Improving a nanobody against a bacterial cysteine methyltransferase

The target is a bacterial cysteine methyltransferase, with this sequence: MSFFKEVYRVVKKIPKGKVLSYGQVAAMLGNPRAARQVGWALNGLQKSEKGMTETPWWRVVNKVGYLSIRGDDPTVKFLQRELLEKEGIKVSEEMVVDMDVYGWRQ

The starting nanobody, numbered sequentially along its chain like the target, is: QVQLQESGGGLVQAGGSLRLSCAGSGRLSSFDNLAWFRQAPGKEREFVSSIHGGFDVSVYRDSVKGRFTIARDNAANAVYLQMNSLKPEDTAVYYCAANNLFSGEFYWGQGTQVTVSS

This is the structural model for those sequences.
Amino acid sequence: MSFFKEVYRVVKKIPKGKVLSYGQVAAMLGNPRAARQVGWALNGLQKSEKGMTETPWWRVVNKVGYLSIRGDDPTVKFLQRELLEKEGIKVSEEMVVDMDVYGWRQ
Amino acid sequence: QVQLQESGGGLVQAGGSLRLSCAGSGRLSSFDNLAWFRQAPGKEREFVSSIHGGFDVSVYRDSVKGRFTIARDNAANAVYLQMNSLKPEDTAVYYCAANNLFSGEFYWGQGTQVTVSS
Repeated sequence: MSFFKEVYRVVKKIPKGKVLSYGQVAAMLGNPRAARQVGWALNGLQKSEKGMTETPWWRVVNKVGYLSIRGDDPTVKFLQRELLEKEGIKVSEEMVVDMDVYGWRQ
Repeated sequence: QVQLQESGGGLVQAGGSLRLSCAGSGRLSSFDNLAWFRQAPGKEREFVSSIHGGFDVSVYRDSVKGRFTIARDNAANAVYLQMNSLKPEDTAVYYCAANNLFSGEFYWGQGTQVTVSS
């Protein structure tokens, strides 16, 4: 299974209302230094609308809880916030999620 | 590609309403995202609202939430921005935009001026 497909498999396990950091996803794959590559895999979902809606990329944040999905699309962080808020996750005005409250402890 | 044309701007008193429309030369339904941005003189262009077809959600910048409503009408090949309870700080040129999610390649309209007087 490719690294990207392994990332999607782990991300699909994140429960509604919980988040992981990119580094936590990488660590679950046995490669804790691959946080950047996790970000690349999630950006790769743009190749398919089905992948974009069925893989909960919005539940992945950086290690301090900031909504940091990379890309040149300025709308993405507002979409991510809306999707998280619909799951009952509070997002600050600075676009930060409280990782102590919402971090998934698997 | 697609060309976008905004309409419905104008001068309105604070507390008033305007409805902006955006028509496309091609099918707007072919884009994941349709959005409105605005730019006041001397300021950076800023996000106002977007509608994301794949997620069936609409999103808003905080300062307009509850006052502005974005709507897509696929039969009319248009997107709208209903702006209620307008404030002088809403004064700007409003731009319609289209893209596919995560892409920075936006197709932009020419803009329509909205001026809110106190």

All structures and outcomes here are computed, and every statement about binding rests on a prediction rather than a measurement.

The first mutant is Ser50Leu/Val57Asp/Phe102Val/Gly104Tyr, and its predicted affinity falls sharply. In the parent sequence, Phe102 of CDR3 lies against the target's Asn43, Gln46, Trp57, Ile69 and Val76, while Val57 of CDR2 rests on the target's Lys86. Ser50 and Gly104 only graze the target. The mutant cannot be placed reliably, so its contacts are unknown. Shrinking the well-surrounded phenylalanine to valine is a plausible cause, but any of the substitutions could contribute. The parent sequence is kept.

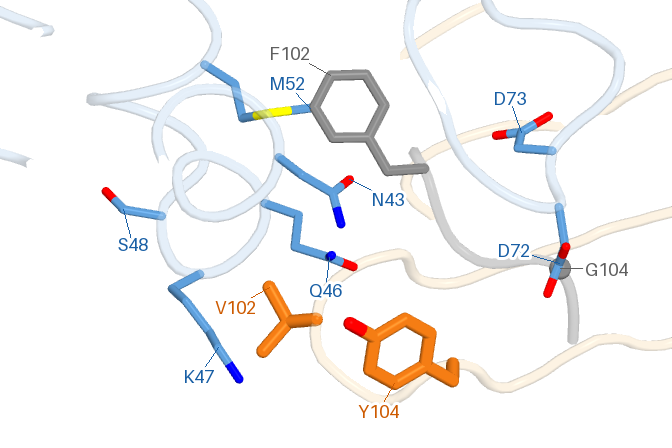
Phe102Val and Gly104Tyr laid onto the earlier pose near the target's Asn43, Gln46 and Asp73, with old side chains in gray, new ones in orange and target residues in blue. Dashes in these pictures mark polar contacts in a single prediction; the text counts only contacts that most of the models share.

With Gly54Leu, in CDR2, the nanobody is predicted to bind more tightly. Glycine has no side chain and only brushes the target's Glu49 and Thr53. Leucine reaches far enough to lie against Glu49 and Met52, and the nanobody's neighboring Phe55 gives up its own contact with that methionine. The gain probably comes from covering nonpolar surface that glycine leaves open, since even a glutamate offers hydrocarbon along its stem. This mutant becomes the parent sequence.

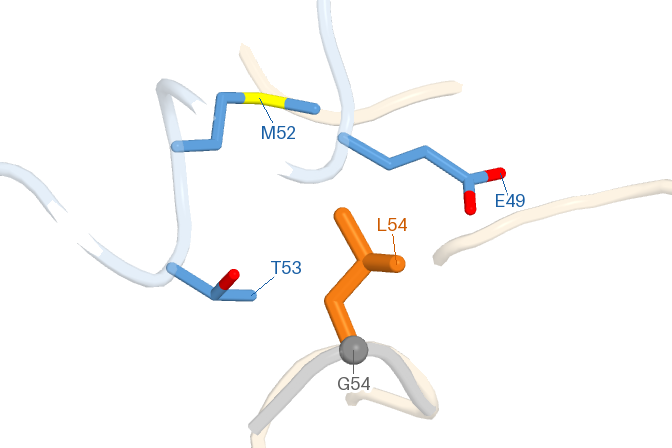
Gly54Leu beside the target's Glu49, Met52 and Thr53.

His52Phe, also in CDR2, comes out ahead in the prediction. Histidine rests on the target's Leu79, whereas phenylalanine covers both Leu79 and Thr75. A nonpolar ring likely suits this helical surface better, having no nitrogens that need hydrogen-bond partners. Nearby, the nanobody's Asn33 gains a hydrogen bond to Thr75, and its Phe102 reaches the target's Met52 while losing a backbone hydrogen bond to Asp73. The substitution is carried forward.

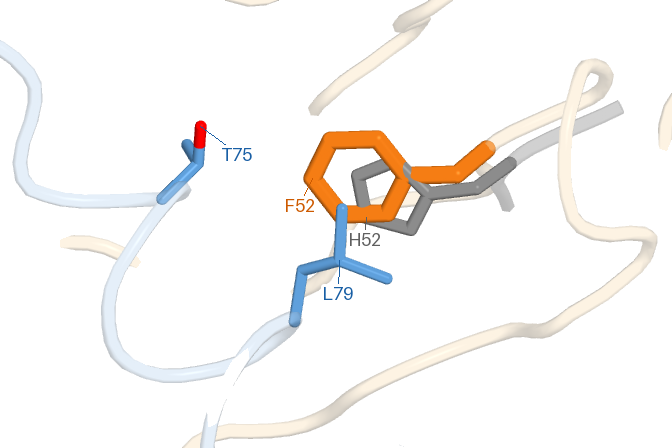
His52Phe with the target's Thr75 and Leu79.

The next mutant, Phe31Tyr/Gly53Thr/Asn100Arg/Phe106Trp, raises predicted affinity. Nanobody positions 31, 53 and 100 make no lasting contact with the target before or after. In CDR3, Trp106 lies on the target's Asp73 and Thr75 just as phenylalanine does, while Phe102 gains contact with the target's Leu42 and a backbone hydrogen bond to Gln46. The larger ring may cover more surface, or the other substitutions may help shape the loops, but none can be credited individually. All four enter the parent sequence.

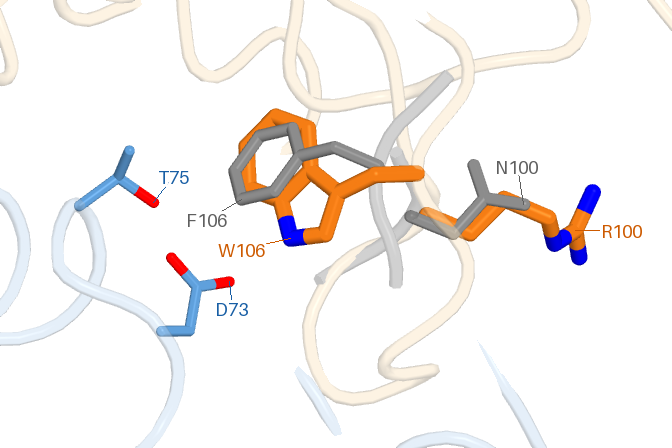
Phe106Trp and Asn100Arg, shown with the target's Asp73 and Thr75.

For Asn33Arg/Leu54Gly/Phe55Leu/Phe102Trp, the modelled interaction gets much weaker. Arg33, in CDR1, trades the hydrogen bond to the target's Thr75 for a salt bridge with Asp73, and Gly54 gives up the target's Met52. Leu55 retains only Thr53 and Leu79 of the target patch that phenylalanine covers. Trp102 leaves the site Phe102 occupies and merely skims the target's Lys47, and the whole pose shifts. The new salt bridge apparently cannot make up for so much lost packing. The parent sequence stands.

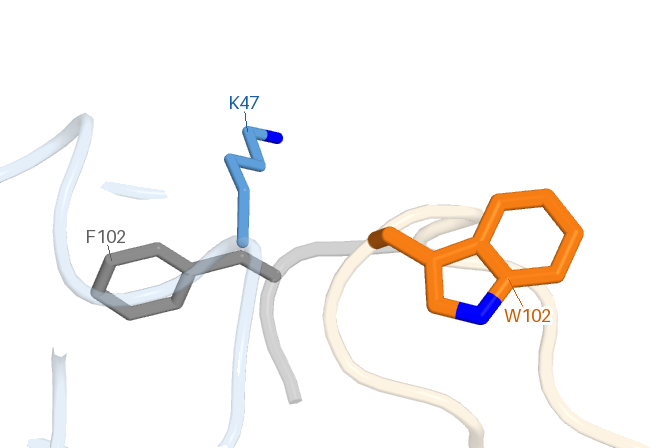
Phe102Trp near the target's Lys47, with the old binder laid onto the new pose.

Phe52Tyr comes out far behind in the prediction. Tyrosine stays against the target's Leu79, and its added hydroxyl forms hydrogen bonds with Thr75, including its backbone. Elsewhere, however, the nanobody's Leu54 loses the target's Met52, Asn99 loses its hydrogen bond to Asp73, and Phe102 loses Leu42. Making room for the hydroxyl may nudge the loops out of place, a reminder that new hydrogen bonds need not improve an interface. Phe52 stays.

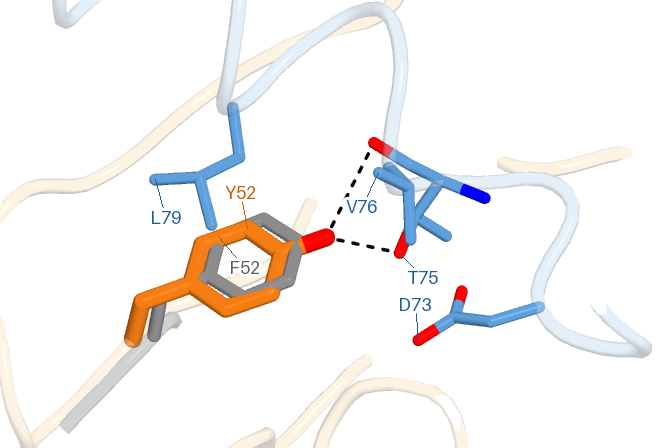
Phe52Tyr among the target's Asp73, Thr75, Val76 and Leu79.

Substituting the same position with methionine, Phe52Met, lowers predicted affinity steeply. Methionine touches the same target residues, Thr75 and Leu79, so the local contacts do not explain the drop. Further away, the nanobody's Phe102 loses the target's Leu42 and Ile69 and its backbone hydrogen bond to Arg70. A flexible chain may support the surrounding loops less well than a flat, rigid ring, suggesting that shape matters here along with hydrophobicity. The parent sequence is unchanged.

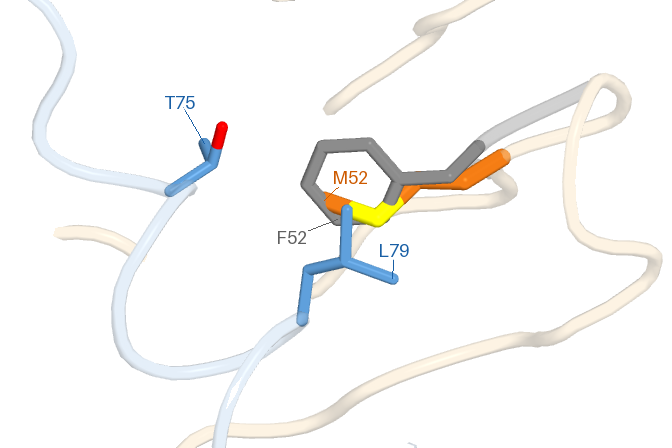
Phe52Met against the target's Thr75 and Leu79.

The mutant Phe52Leu/Leu101Ser/Phe102Tyr/Gly104Arg is predicted to bind far more weakly. Leu52 keeps the target's Leu79 but not Thr75, and Ser101 gives up the nonpolar contacts that leucine makes with the target's Met52 and Leu79. Tyr102 moves out of the phenylalanine's site to lie along the target from Gln46 to Glu49, hydrogen bonding to the Glu49 backbone. Arg104 adds a hydrogen bond to Gln46 and a salt bridge with the target's Asp72. Polar contacts again seem a poor exchange for nonpolar packing, though the blame cannot be divided. None of these substitutions is kept.

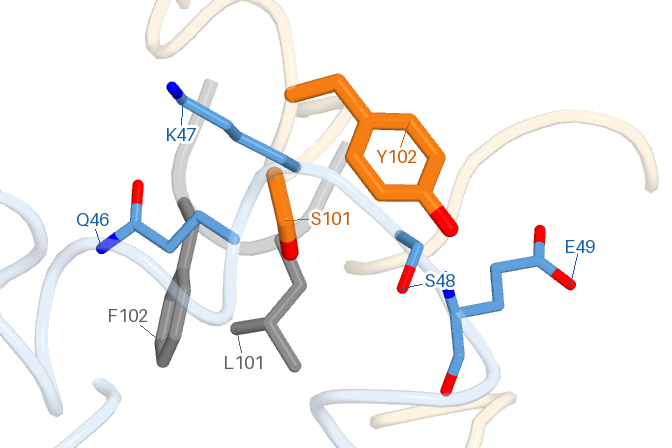
Phe102Tyr and Leu101Ser near the target's Gln46, Lys47, Ser48 and Glu49, with the old binder laid onto the new pose.

Phe55Leu on its own makes predicted affinity fall a long way. In the parent sequence, this CDR2 ring sits among the target's Met52, Thr53, Trp57, Trp58, Leu79 and Leu83. Leucine holds on to Thr53 and Leu79 but loses the rest, including both tryptophans. It is nonpolar too, but probably too small to fill the site, and it cannot make ring-to-ring contacts. This substitution is thus enough to do serious harm without the others that accompanied it earlier. Phe55 is retained.

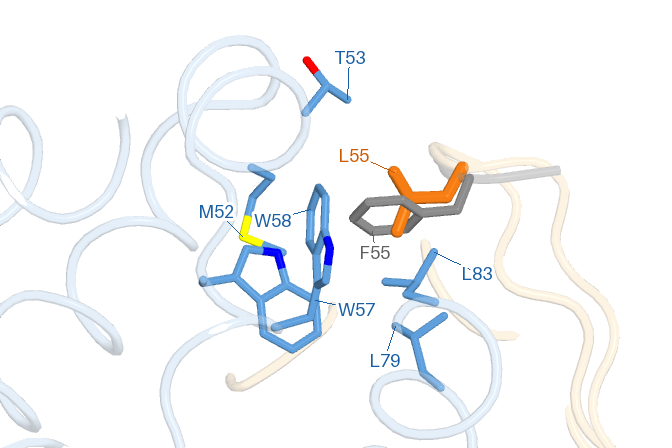
Phe55Leu with the target's Met52, Thr53, Trp57, Trp58, Leu79 and Leu83.

Gly104Asn, in CDR3, leaves predicted affinity about level. Asparagine, like glycine, only grazes the target's Arg70, and the hydrogen bond from the nanobody's Asn99 to the target's Asp73 disappears. This position appears to sit at the edge of the interface, where a small polar side chain is tolerated but adds little. The parent sequence keeps its glycine.

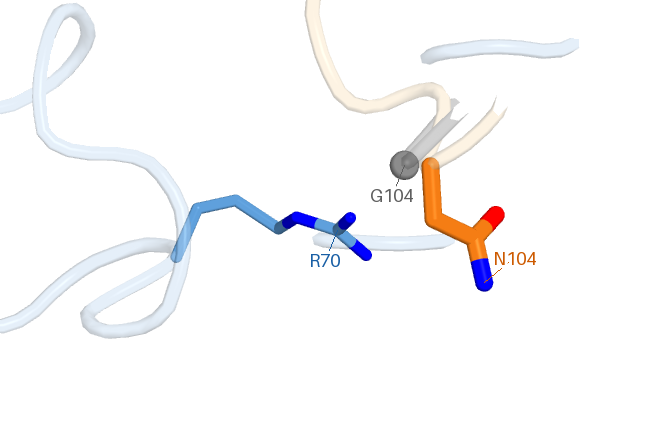
Gly104Asn next to the target's Arg70.

With Phe55Asp, the modelled interaction weakens greatly. Aspartate abandons the phenylalanine's packing and makes only glancing contact with the target's Leu83 and Lys86. The nanobody's adjacent Leu54 also comes away from the target's Glu49 and Met52. A short, charged side chain is costly to bury among tryptophans and leucines, which likely explains why this stretch of CDR2 loses its hold. The mutant is set aside.

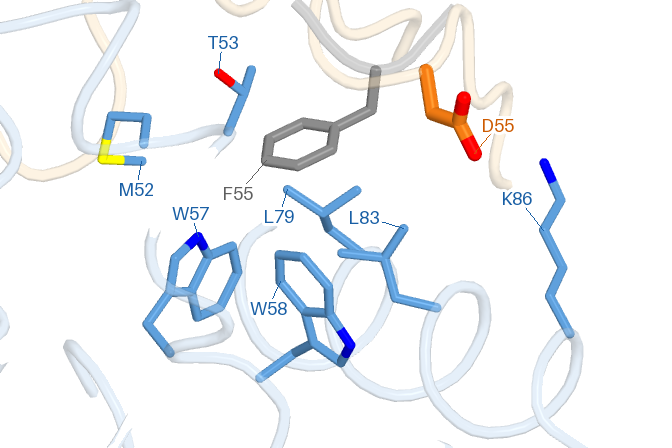
Phe55Asp with the target's Trp57, Trp58, Leu79, Leu83 and Lys86.

Ser103Lys, in CDR3, comes out behind in the prediction. Serine lightly touches the target's Gln46 and Arg70, and lysine only brushes Gln46. The clearer change is next door, where the nanobody's Phe102 loses the target's Leu42 and Asn43 and its backbone hydrogen bond to Gln46. The long, positive side chain may unsettle the loop, perhaps because Arg70 is also positive. Ser103 remains.

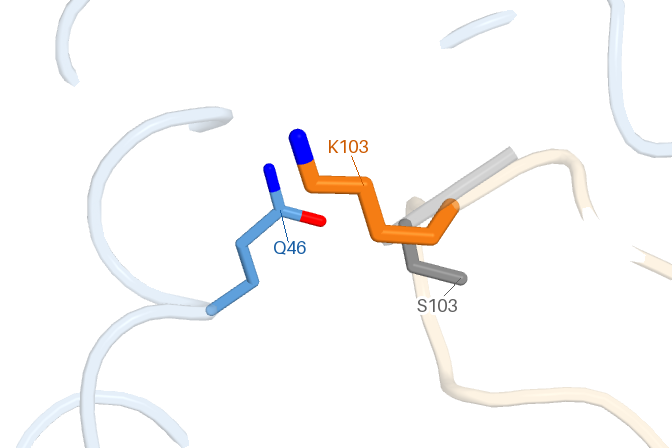
Ser103Lys beside the target's Gln46.

Predicted affinity falls with Leu54Val. The shorter valine still meets the target's Glu49 but no longer reaches Met52, and the nanobody's Phe102 again loses the target's Leu42. Together with the earlier gain over glycine, this suggests that position 54 needs enough length to reach the methionine. The parent sequence keeps leucine.

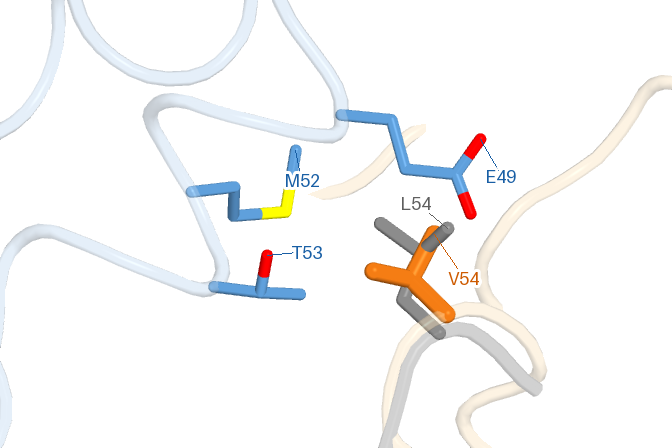
Leu54Val near the target's Glu49, Met52 and Thr53.

Phe52Asn/Phe55Tyr/Phe102Tyr/Gly104Leu is predicted to bind much more weakly. Asn52 scarcely reaches the target's Leu79, and Tyr102 retains only faint contact with the target's Gln46 and Met52. Tyr55 preserves most of the phenylalanine's packing and adds hydrogen bonds to the target's Trp57 and the backbone of Met52, while Leu104 settles against Asp72. The losses at nanobody positions 52 and 102 are the likeliest causes, although neither is isolated here. The parent sequence is retained.

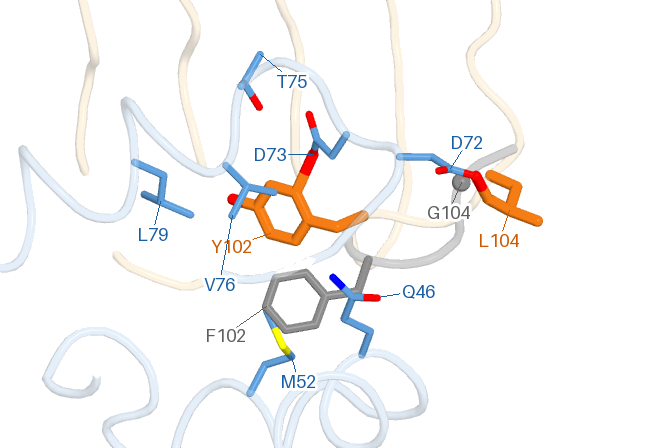
Phe102Tyr and Gly104Leu with the target's Gln46, Met52, Asp72 and Asp73.

For Ser30Asp/Asn33Gly/Thr53Ser/Asp56Gly, predicted affinity drops markedly. The only direct contact removed is the hydrogen bond from Asn33 to the target's Thr75, as the other positions make no lasting contact in either form. Yet the nanobody's Leu54 loses the target's Met52, and Phe102 loses Leu42 and Asn43. The new glycines may loosen CDR1 and CDR2, though the contacts alone do not account for so large a fall. These substitutions are dropped.

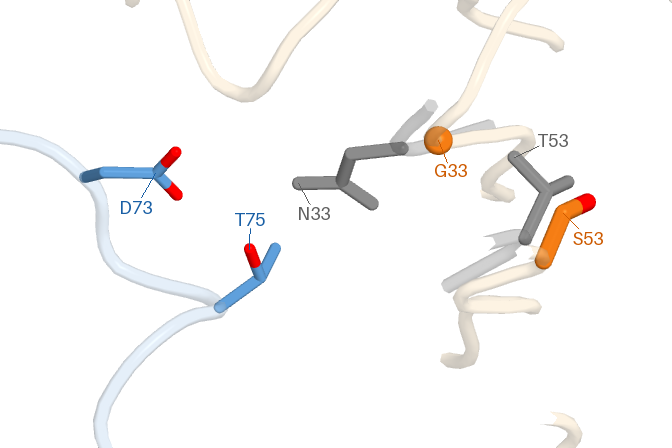
Asn33Gly and Thr53Ser, shown with the target's Asp73 and Thr75.

The mutant Asn33Tyr/Phe55Tyr/Asn99Asp/Phe102Trp finishes far behind in the prediction. Tyr33 keeps a hydrogen bond to the target's Thr75, and Tyr55 again bonds to the target's Met52 and Trp57, though it loses Trp58. Asp99 no longer hydrogen bonds to the target's Asp73, as might be expected of two negative charges. Trp102 only skims the target's Gln46 and Lys47, suggesting once more that the larger ring does not fit the phenylalanine's site. The parent sequence stays as it is.

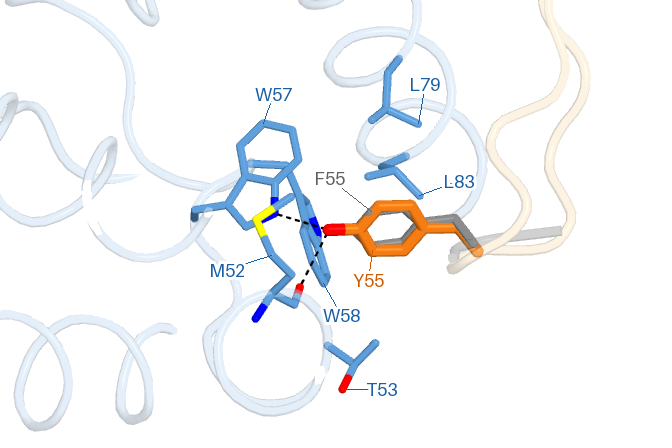
Phe55Tyr among the target's Met52, Thr53, Trp57, Trp58, Leu79 and Leu83.

The best design overall carries Phe31Tyr/His52Phe/Gly53Thr/Gly54Leu/Asn100Arg/Phe106Trp. It is predicted to bind far more tightly than the starting nanobody, and its interface is modelled with confidence. Its sequence is: QVQLQESGGGLVQAGGSLRLSCAGSGRLSSYDNLAWFRQAPGKEREFVSSIFTLFDVSVYRDSVKGRFTIARDNAANAVYLQMNSLKPEDTAVYYCAANRLFSGEWYWGQGTQVTVSS

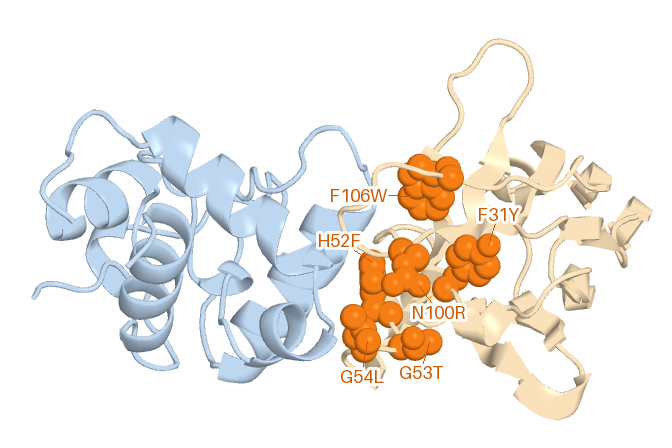
The final complex, with the target in pale blue, the nanobody in pale orange and the side chains that differ from the start as orange spheres.

Against this target, the predictions favor closely fitting nonpolar side chains, above all three phenylalanines on the nanobody. Phe55 fills the patch around the target's Trp57, Trp58 and Leu83, where leucine and aspartate fare badly. Phe52 covers the target's Thr75 and Leu79 and outperforms histidine, tyrosine and methionine. Phe102 sits among the target's Leu42, Trp57, Ile69 and Val76, and every mutant replacing it falls far behind, though always with other substitutions present. Tyrosine at position 55 is likewise never tested alone.

Around these rings, the predictions favor leucine at nanobody position 54, long enough to reach the target's Met52. The best design also keeps Leu101 on the target's Met52 and Leu79, Trp106 on Asp73 and Thr75, and the framework's Phe37 and Phe47 around Thr75. Its polar links include Asn33 to the target's Thr75, Asn99 to Asp73 and Asp62 to Arg81. The changes to avoid are shrinking the central nonpolar residues, putting a charge at position 55, placing lysine beside Phe102, and accepting new hydrogen bonds or salt bridges at the expense of existing packing.